# A minibinder against a Thiothrix glycosyl transferase family 28 domain

A phenylalanine on a loop near the target's C-terminal end lies against two strands of the starting binder, midway between the helical surfaces that form most of the site. The target is a glycosyl transferase family 28 C-terminal domain-containing protein from Thiothrix, and the sequence shown may be just one domain of it. The binder is an 85-residue minibinder. All structures and all gains, losses and ties described here are computed, not measured.

Target sequence: MLNSQDVSKKNRVLVITGTTGFDSLVRKIDESRELENEYDITLQTGEGAYQPQYKPSFDFDKGLKDRLHEYDFFITHAGAGTIFMLLEQGKRVLVVPNTERADKHQIELAQYVKSQHLCAVCQHVQDVAHAISTIEHSTQGLQPYQKVEFNAVKEVLRYIYE

Starting binder: MVTLVSSHALSPRVGYAKVRHGDATAWLRVEILGPLPFIVDDFPDDEPPVSAEELRAAYDDLRDANALRAGRGPRITIRLIPDDD

Structure prediction before any mutation:
């Protein structure tokens, strides 16, 4: 049975900005009205102060992990929980590093997923509308994520509780 | 009691782990700075480990274990990562 999504051909995009939000990214995407002809973009804003004016949004969704199948592409700031959730579910992801925060782990994760060809990366918020317009091409050849457990944590926990 | 929910190796020396303490979860960045005591001496001796003291509710046990290992086992740096669900 054909579903209406196949007939419409309009790509569904979810922007995930975590708990603290990413106002400049959300604003830039929201204000990029030219994208609405080809993309259904939903904005997860977290604690961000910017209120989207043109595209649907929500601040938090407790059940988001179970609703990821509703979207074709994902855009994220590379928070650890978000990036590994998307990678484990085999999602097509564009990372936009949040340079407004000097968090070493987000920079490290963005570099890792880029170097391993796991995600597409848009280095600057100002370029994100163009990056979205090419997201089908840029995410087409990404490698599947092959999770490897990090046993050092297991060893510490084993030592504590044996 | 802190339990491991999941982990993700970025390299032989660096990984990310989700842990649980009661109802709370947190992400840790873990880095190995020295040789493992039992099986593998893959890493040169390095700087002393940085304590995991930022994970307050869950890490008193990890901190105590890390201090005990400082002279006898691998040097491990553990850092709390801000929640970014």
């Amino acid at each position: 049975m054909l579903n209406s999504q196949d007939v419409s051909k309009k790509n569904r995009v979810l922007v995930i900005t975590g708990t603290t939000g990413f106002d400049s990214l959300v604003r830039k995407i929201d204000e990029s009205r030219e994208l609405e002809n080809e993309y259904d973009i939903t904005l997860q804003t977290g604690e961000g102060a910017y209120q989207p004016q043109y595209k649907p949004s929500f601040d938090f969704d407790k059940g988001l992990k179970d609703r990821l199948h509703e979207y074709d592409f994902f855009i994220t700031h590379a928070g650890a929980g978000t990036i590994f959730m998307l990678l484990e579910q085999g999602k097509r992801v564009l990372v936009v590093p949040n340079t407004e925060r000097a968090d070493k782990h987000q920079i490290e994760l963005a570099q890792y997923v880029k170097s391993q060809h796991l995600c597409a990366v848009c280095q600057h918020v100002q370029d994100v509308a163009h990056a979205i317009s090419t997201i089908e091409h840029s995410t087409q050849g990404l490698q599947p994520y092959q999770k490897v457990e990090f046993n050092a944590v297991k060893e510490v926990l084993r030592y504590i509780y044996e | 009691m802190v339990t491991l929910v999941s982990s993700h190796a970025l390299s032989p020396r660096v990984g990310y782990a989700k842990v649980r303490h009661g109802d709370a979860t947190a992400w840790l960045r873990v880095e190995i700075l020295g040789p493992l005591p039992f099986i593998v001496d893959d890493f040169p001796d390095d700087e002393p480990p940085v304590s995991a003291e930022e994970l307050r509710a869950a890490y008193d046990d990890l901190r105590d274990a890390n201090a005990l290992r400082a002279g006898r086992g691998p040097r491990i740096t553990i850092r709390l990562i801000p929640d970014d669900d």

That phenylalanine is target F150. The binder's first strand runs along its loop, while the second and third strands cover a helical face made of target F84, H105, E108 and L109. The binder's N-terminus and helix meet the target's C-terminal helix, and its acidic tail lies near target G79 to T82.

Each design is made from, and compared with, the best one so far, called the parent.

## The target's C-terminal helix

With R72->K, predicted binding is essentially unchanged. Binder position 72 lies in a loop, and neither arginine nor lysine makes a steady contact with the target there. The substitution keeps the positive charge and has little to disturb. Elsewhere, binder D84 loses its packing on target G79 and its hydrogen bond to the G81 backbone, at no apparent cost. The starting binder remains the parent.

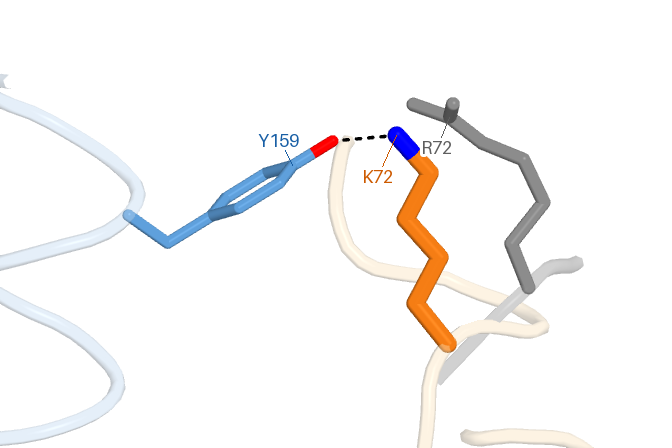
R72->K near target Y159, with the old side chain in gray, the new one in orange and the target's residues in blue. The close-ups each come from a single predicted structure, whose polar contacts are dashed; the discussion ignores those that don't recur across predictions.

D61->E + L68->A + T77->I is expected to bind about as well as the parent. On the binder's helix, D61 only grazes target I160 and Y161, whereas the longer glutamate rests against Y161. Farther along, alanine gives up the contact that L68 makes with target Y159. Position 77, on the fifth strand, has no steady target contact with either side chain, and the D84 contacts in the tail loosen again. A gain and a loss may cancel here, or neither may matter much. None of these substitutions is carried forward.

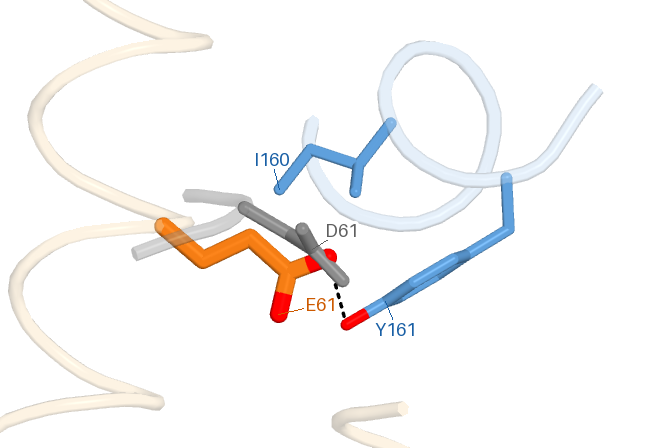
D61->E beside target I160 and Y161.

## The F150 loop, the F84 face and the binder's tail

S7->K is predicted to weaken binding greatly. In the parent, this first-strand serine hydrogen-bonds to target E149 through both backbone and side chain, bonds to the F150 backbone and sits against F150. The lysine design yields no reliable model of the complex, so its contacts are unknown. A lysine near a glutamate might look attractive, but a long, flexible side chain probably cannot replace a small hydroxyl held so close to the target's backbone. The parent keeps S7.

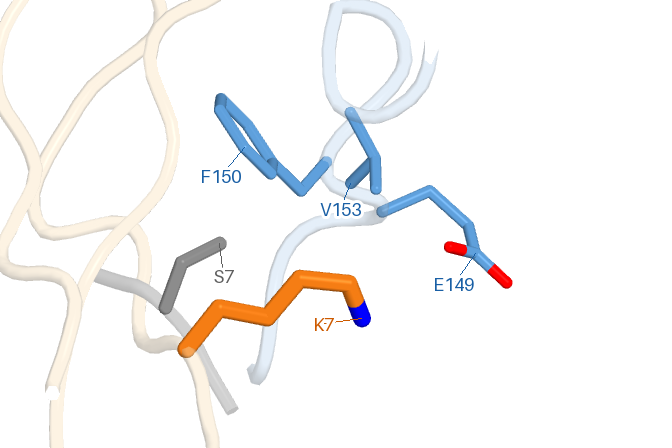
S7->K with target E149, F150 and V153.

Y16->H + R29->Y + D85->K is expected to be a much weaker binder. Binder Y16, on the second strand, lies across target F84, H105, E108 and L109 and hydrogen-bonds to E108. The smaller histidine reaches only A80 and F84. On the third strand, R29 forms a salt bridge with target E108, which tyrosine replaces with an uncharged hydrogen bond and packing on H105. Position 85 at the tail touches the target only lightly before and after.

The binder also shifts, and its L10 loses contact with target E108. Poorer pairing with that glutamate is a plausible cause of the drop, but the three substitutions cannot be separated, and all are discarded.

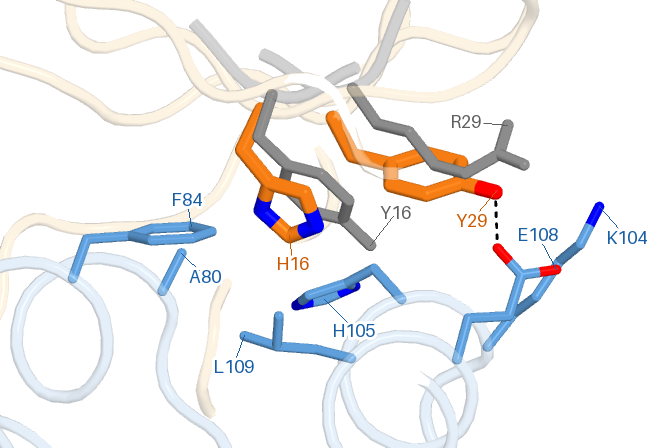
Y16->H + R29->Y with target A80, F84, K104, H105, E108 and L109.

For D84->N, predicted binding stays level. The binder's aspartate packs on target G79 and A80 and hydrogen-bonds to the backbone of A80 and G81, while its own backbone bonds to T82. The neutral asparagine merely brushes G18, T19, H77, G79 and Q106. An acid facing backbone amides at the start of a helix is often favorable, yet losing this arrangement makes little difference, suggesting that the tail is a loose attachment. The parent is unchanged.

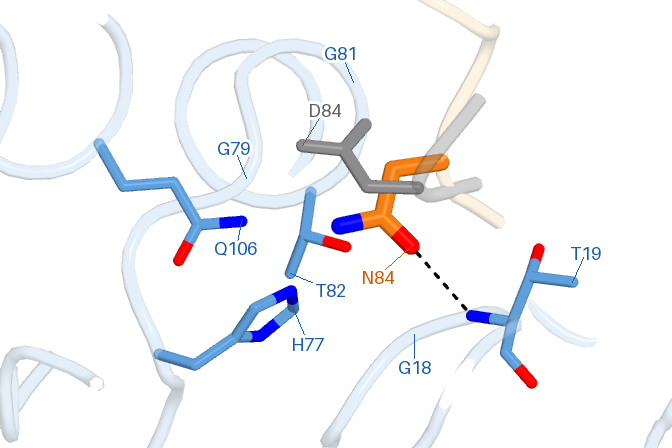
D84->N among target G18, T19, H77, G79, G81, T82 and Q106.

Predicted binding is far weaker with A9->F + L10->Y + Y16->R. In the parent, binder A9 pairs backbone to backbone with target V148 and packs on V148 and F150. Its neighbor L10 rests on target E108, L109 and Y112, beside the patch covered by Y16. The design adds rings at adjacent strand positions and replaces the ring at 16 with a flexible, charged chain. No dependable bound arrangement emerges. Crowding and lost aromatic packing are both possible, but no single substitution can be blamed, and the set is dropped.

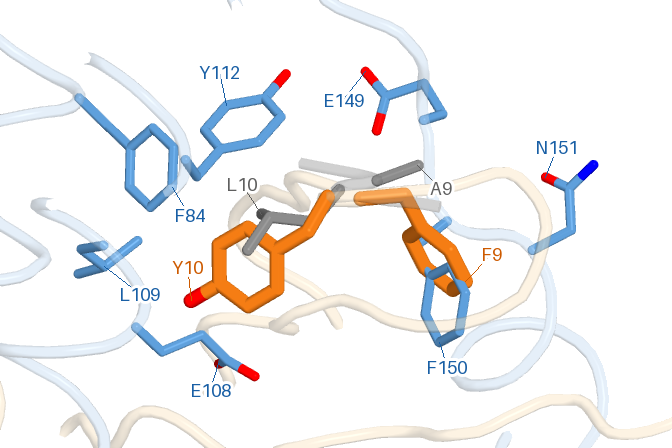
A9->F + L10->Y laid onto the parent's pose, with target F84, E108, L109, Y112, E149, F150 and N151.

Y16->V is predicted to weaken binding. Valine still touches target F84 but loses the tyrosine's contacts with H105, E108 and L109, including the hydrogen bond to E108. Its binder neighbors suffer too: L10 comes away from target E108 and L109, and W27 from F84. Valine suits a strand and is hydrophobic, so the likely problem is its short reach and missing hydroxyl. Tyrosine appears to span this face and help seat the side chains around it, and it stays.

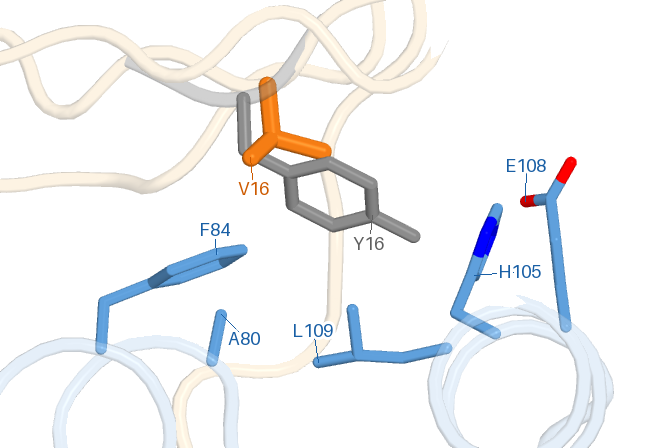
Y16->V opposite target A80, F84, H105, E108 and L109.

The L10->G design is expected to be a far weaker binder. Glycine removes the side chain that lies on target E108, L109 and Y112, and the complex can no longer be modelled with confidence. Because this substitution is made alone, the loss belongs to position 10. It may reflect missing hydrophobic packing, a floppier first strand next to the backbone pairing with target V148, or both. Leucine is retained.

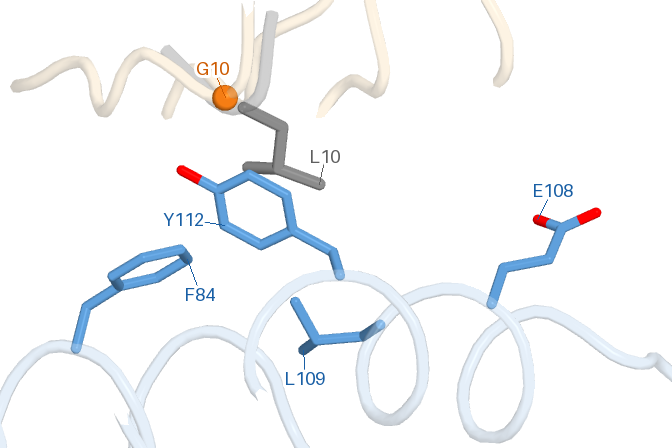
L10->G with target F84, E108, L109 and Y112.

## The binder's chain ends and central strands

V2->I leaves predicted binding about where it was. Near the binder's N-terminus, valine packs on target L157 and makes a backbone hydrogen bond to Y161. Isoleucine keeps both and adds packing on Y161. At the other end of the chain, the tail trades some D84 contacts for new hydrogen bonds to target H77, G81 and T82. Either branched hydrophobic side chain seems adequate at this edge, and the parent keeps valine.

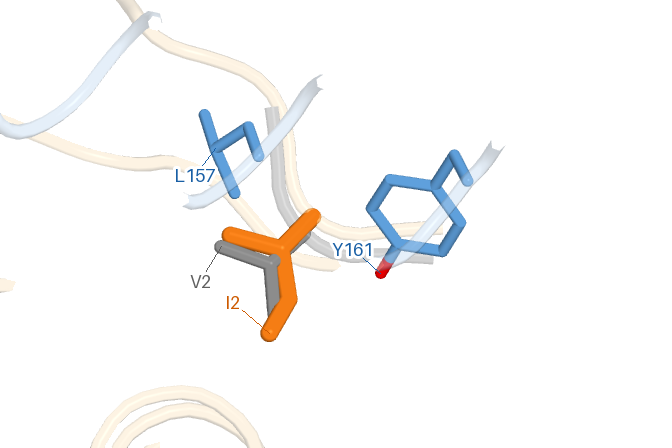
V2->I against target L157 and Y161.

D85->E is likewise predicted to have little effect on binding. The binder's terminal aspartate skims target G18, T19 and T82, and glutamate instead skims H77, G79 and A80. Binder A65 loses its packing on target I160, and D84 again loses contacts. Lengthening the acid seems only to move a mobile chain end, so the substitution is not adopted.

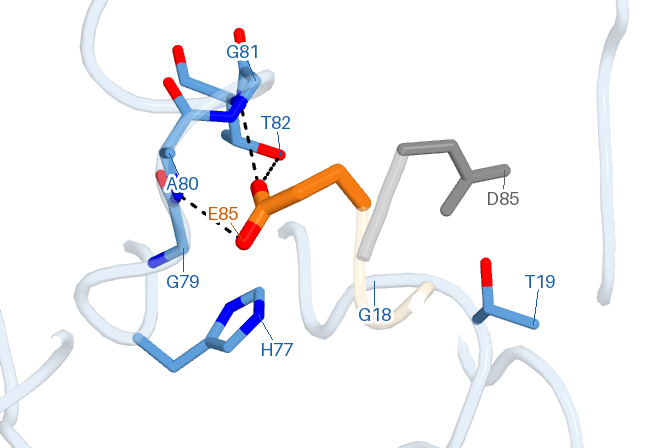
D85->E near target G18, T19, H77, G79, A80, G81 and T82.

With Y16->A + I32->T + D83->I, predicted binding is weaker. Alanine at binder position 16 retains only the contact with target F84. On the third strand, I32 packs on target F150 and A152, while the smaller, more polar threonine keeps just F150. In the tail, D83 hardly touches target T19, and isoleucine finds no steady partner.

The binder shifts, gaining contacts between its helix and target Y159 to Y161 while L10 leaves target E108. The result agrees with the cost of shortening Y16 to valine, although the other substitutions may contribute. The parent stands.

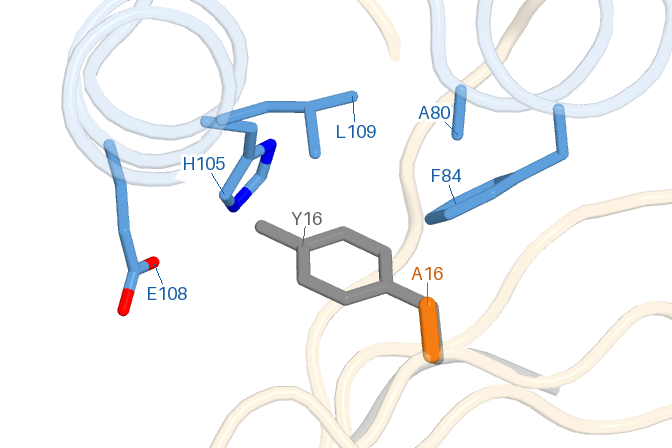
Y16->A opposite target A80, F84, H105, E108 and L109.

H8->Y is expected to bind much like the parent. Both rings, on the binder's first strand, pack on target F84, E88 and K147. Histidine hydrogen-bonds to target Y145, whereas tyrosine bonds to E88, and the tail rearranges once more. The position appears to accept either polar aromatic side chain, with one hydrogen bond standing in for another. Histidine stays.

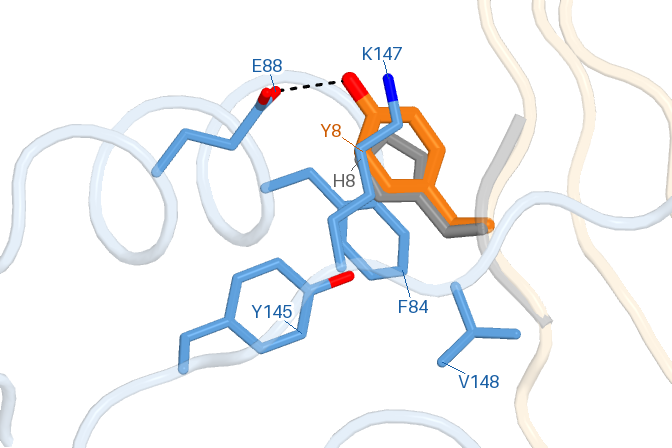
H8->Y with target F84, E88, Y145, K147 and V148.

## The F150 loop and the surface around H105

A9->R + P37->S + D61->E is predicted to strengthen binding. Binder R9 preserves alanine's backbone pairing with target V148 and its packing on V148 and F150, so this position can hold a long side chain. Position 37, on the fourth strand, has no steady target contact as proline or serine. On the helix, E61 only brushes target Y161.

The larger change is a shift in how the binder sits. Its L36 now packs on target V156, I39 on H105 and D41 on G79, while A65 leaves target I160, I81 leaves H105 and D84 leaves G79. Proline lacks a backbone amide hydrogen, so replacing it may let the fourth strand settle against the target. That remains an inference, since none of these substitutions is tested alone, and D61->E also appears in an earlier neutral combination. This design becomes the parent, with all three carried forward.

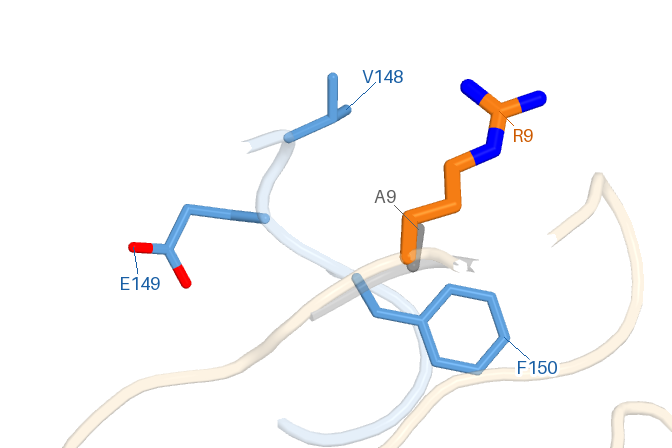
A9->R with target V148, E149 and F150.

For I81->V, predicted binding is about the same as for the new parent. This binder loop residue now barely reaches target D103, and valine makes similarly faint contact with H105. Binder I76 gains packing on target Y159. With position 81 already at the margin, removing a methyl group seems to matter little, and the substitution is not kept.

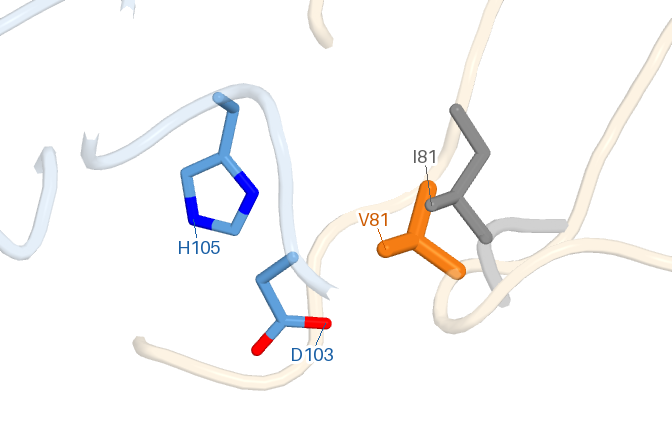
I81->V near target D103 and H105.

D41->E is expected to give a stronger binder. The fourth-strand aspartate packs on target G79 and A80 and hydrogen-bonds to the A80 backbone. Glutamate instead forms a salt bridge with target K104 and a hydrogen bond with H105. Its extra methylene plausibly lets the same negative charge reach a positively charged partner.

The binder shifts again. Its R29 gains packing on target H105 and its F43 settles on A80 and H105, while Y16 and I39 lose their packing on H105 and L36 leaves V156. The gain belongs to this substitution, though it may come from the rearrangement as well as the salt bridge. The design becomes the parent.

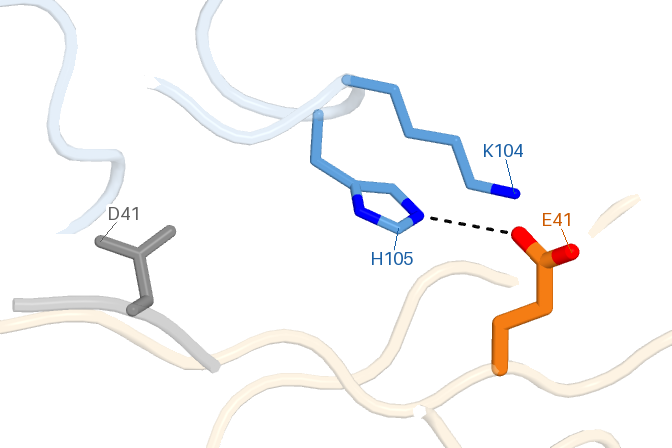
D41->E with target K104 and H105, the old binder laid onto the new pose.

Predicted binding is weaker with K18->L. Binder position 18, on the second strand, makes no steady target contact as lysine or leucine. Elsewhere, binder H8 gains packing on target Y145 and E47 loses it on G81. These small changes do not explain the result, and an indirect effect through the binder's fold or charge is only a possibility. Lysine is kept.

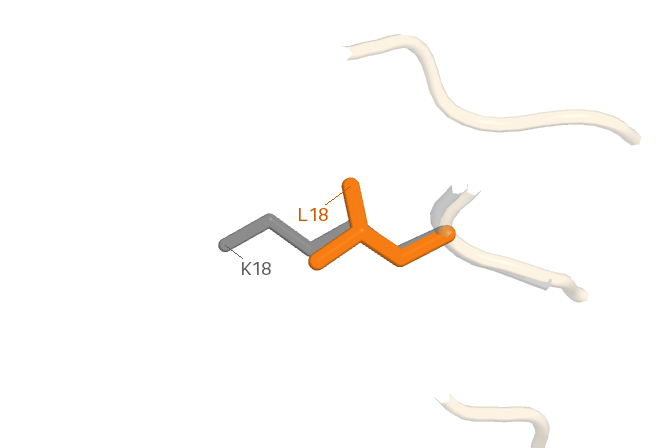
K18->L, with no target residue close enough to be drawn.

## The resulting interface

The best design overall is A9->R + P37->S + D41->E + D61->E. Its predicted binding is far stronger than the starting binder's, and its interface is modelled with confidence.

Final binder: MVTLVSSHRLSPRVGYAKVRHGDATAWLRVEILGPLSFIVEDFPDDEPPVSAEELRAAYDELRDANALRAGRGPRITIRLIPDDD

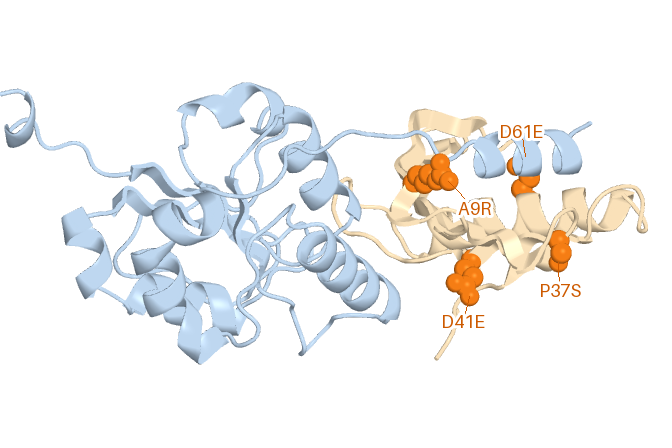
The whole final complex, with the target in pale blue, the binder in pale orange and the side chains that differ from the start as orange spheres.

## What the predictions favor

Along the target's V148 to F150 loop, the predictions favor a closely paired strand with a small hydrogen-bonding serine at binder position 7. Position 8 takes histidine or tyrosine, and position 9 keeps its backbone pairing as alanine or arginine. Binder V30 and I32 supply hydrophobic cover for target F150, though neither is tested alone.

On the helical face, they favor leucine at binder position 10, against target Y112, and tyrosine at 16, spanning target F84, E108 and L109. Binder R29 pairs with target E108, and glutamate is preferred to aspartate at 41, where it reaches target K104 and H105. In the final model, binder D45, D46 and E47 occupy the area around target G18, T19, A80 and G81 where the tail once lay. Binder F38, L62 and I76 cover V156 and I160 on the target's C-terminal helix.

The substitutions to avoid, on these predictions, are lysine at binder position 7, glycine at 10, a short side chain at 16 and leucine at 18, even though that last position makes no steady contact. Conservative changes at the binder's chain ends rearrange contacts but do little for predicted binding.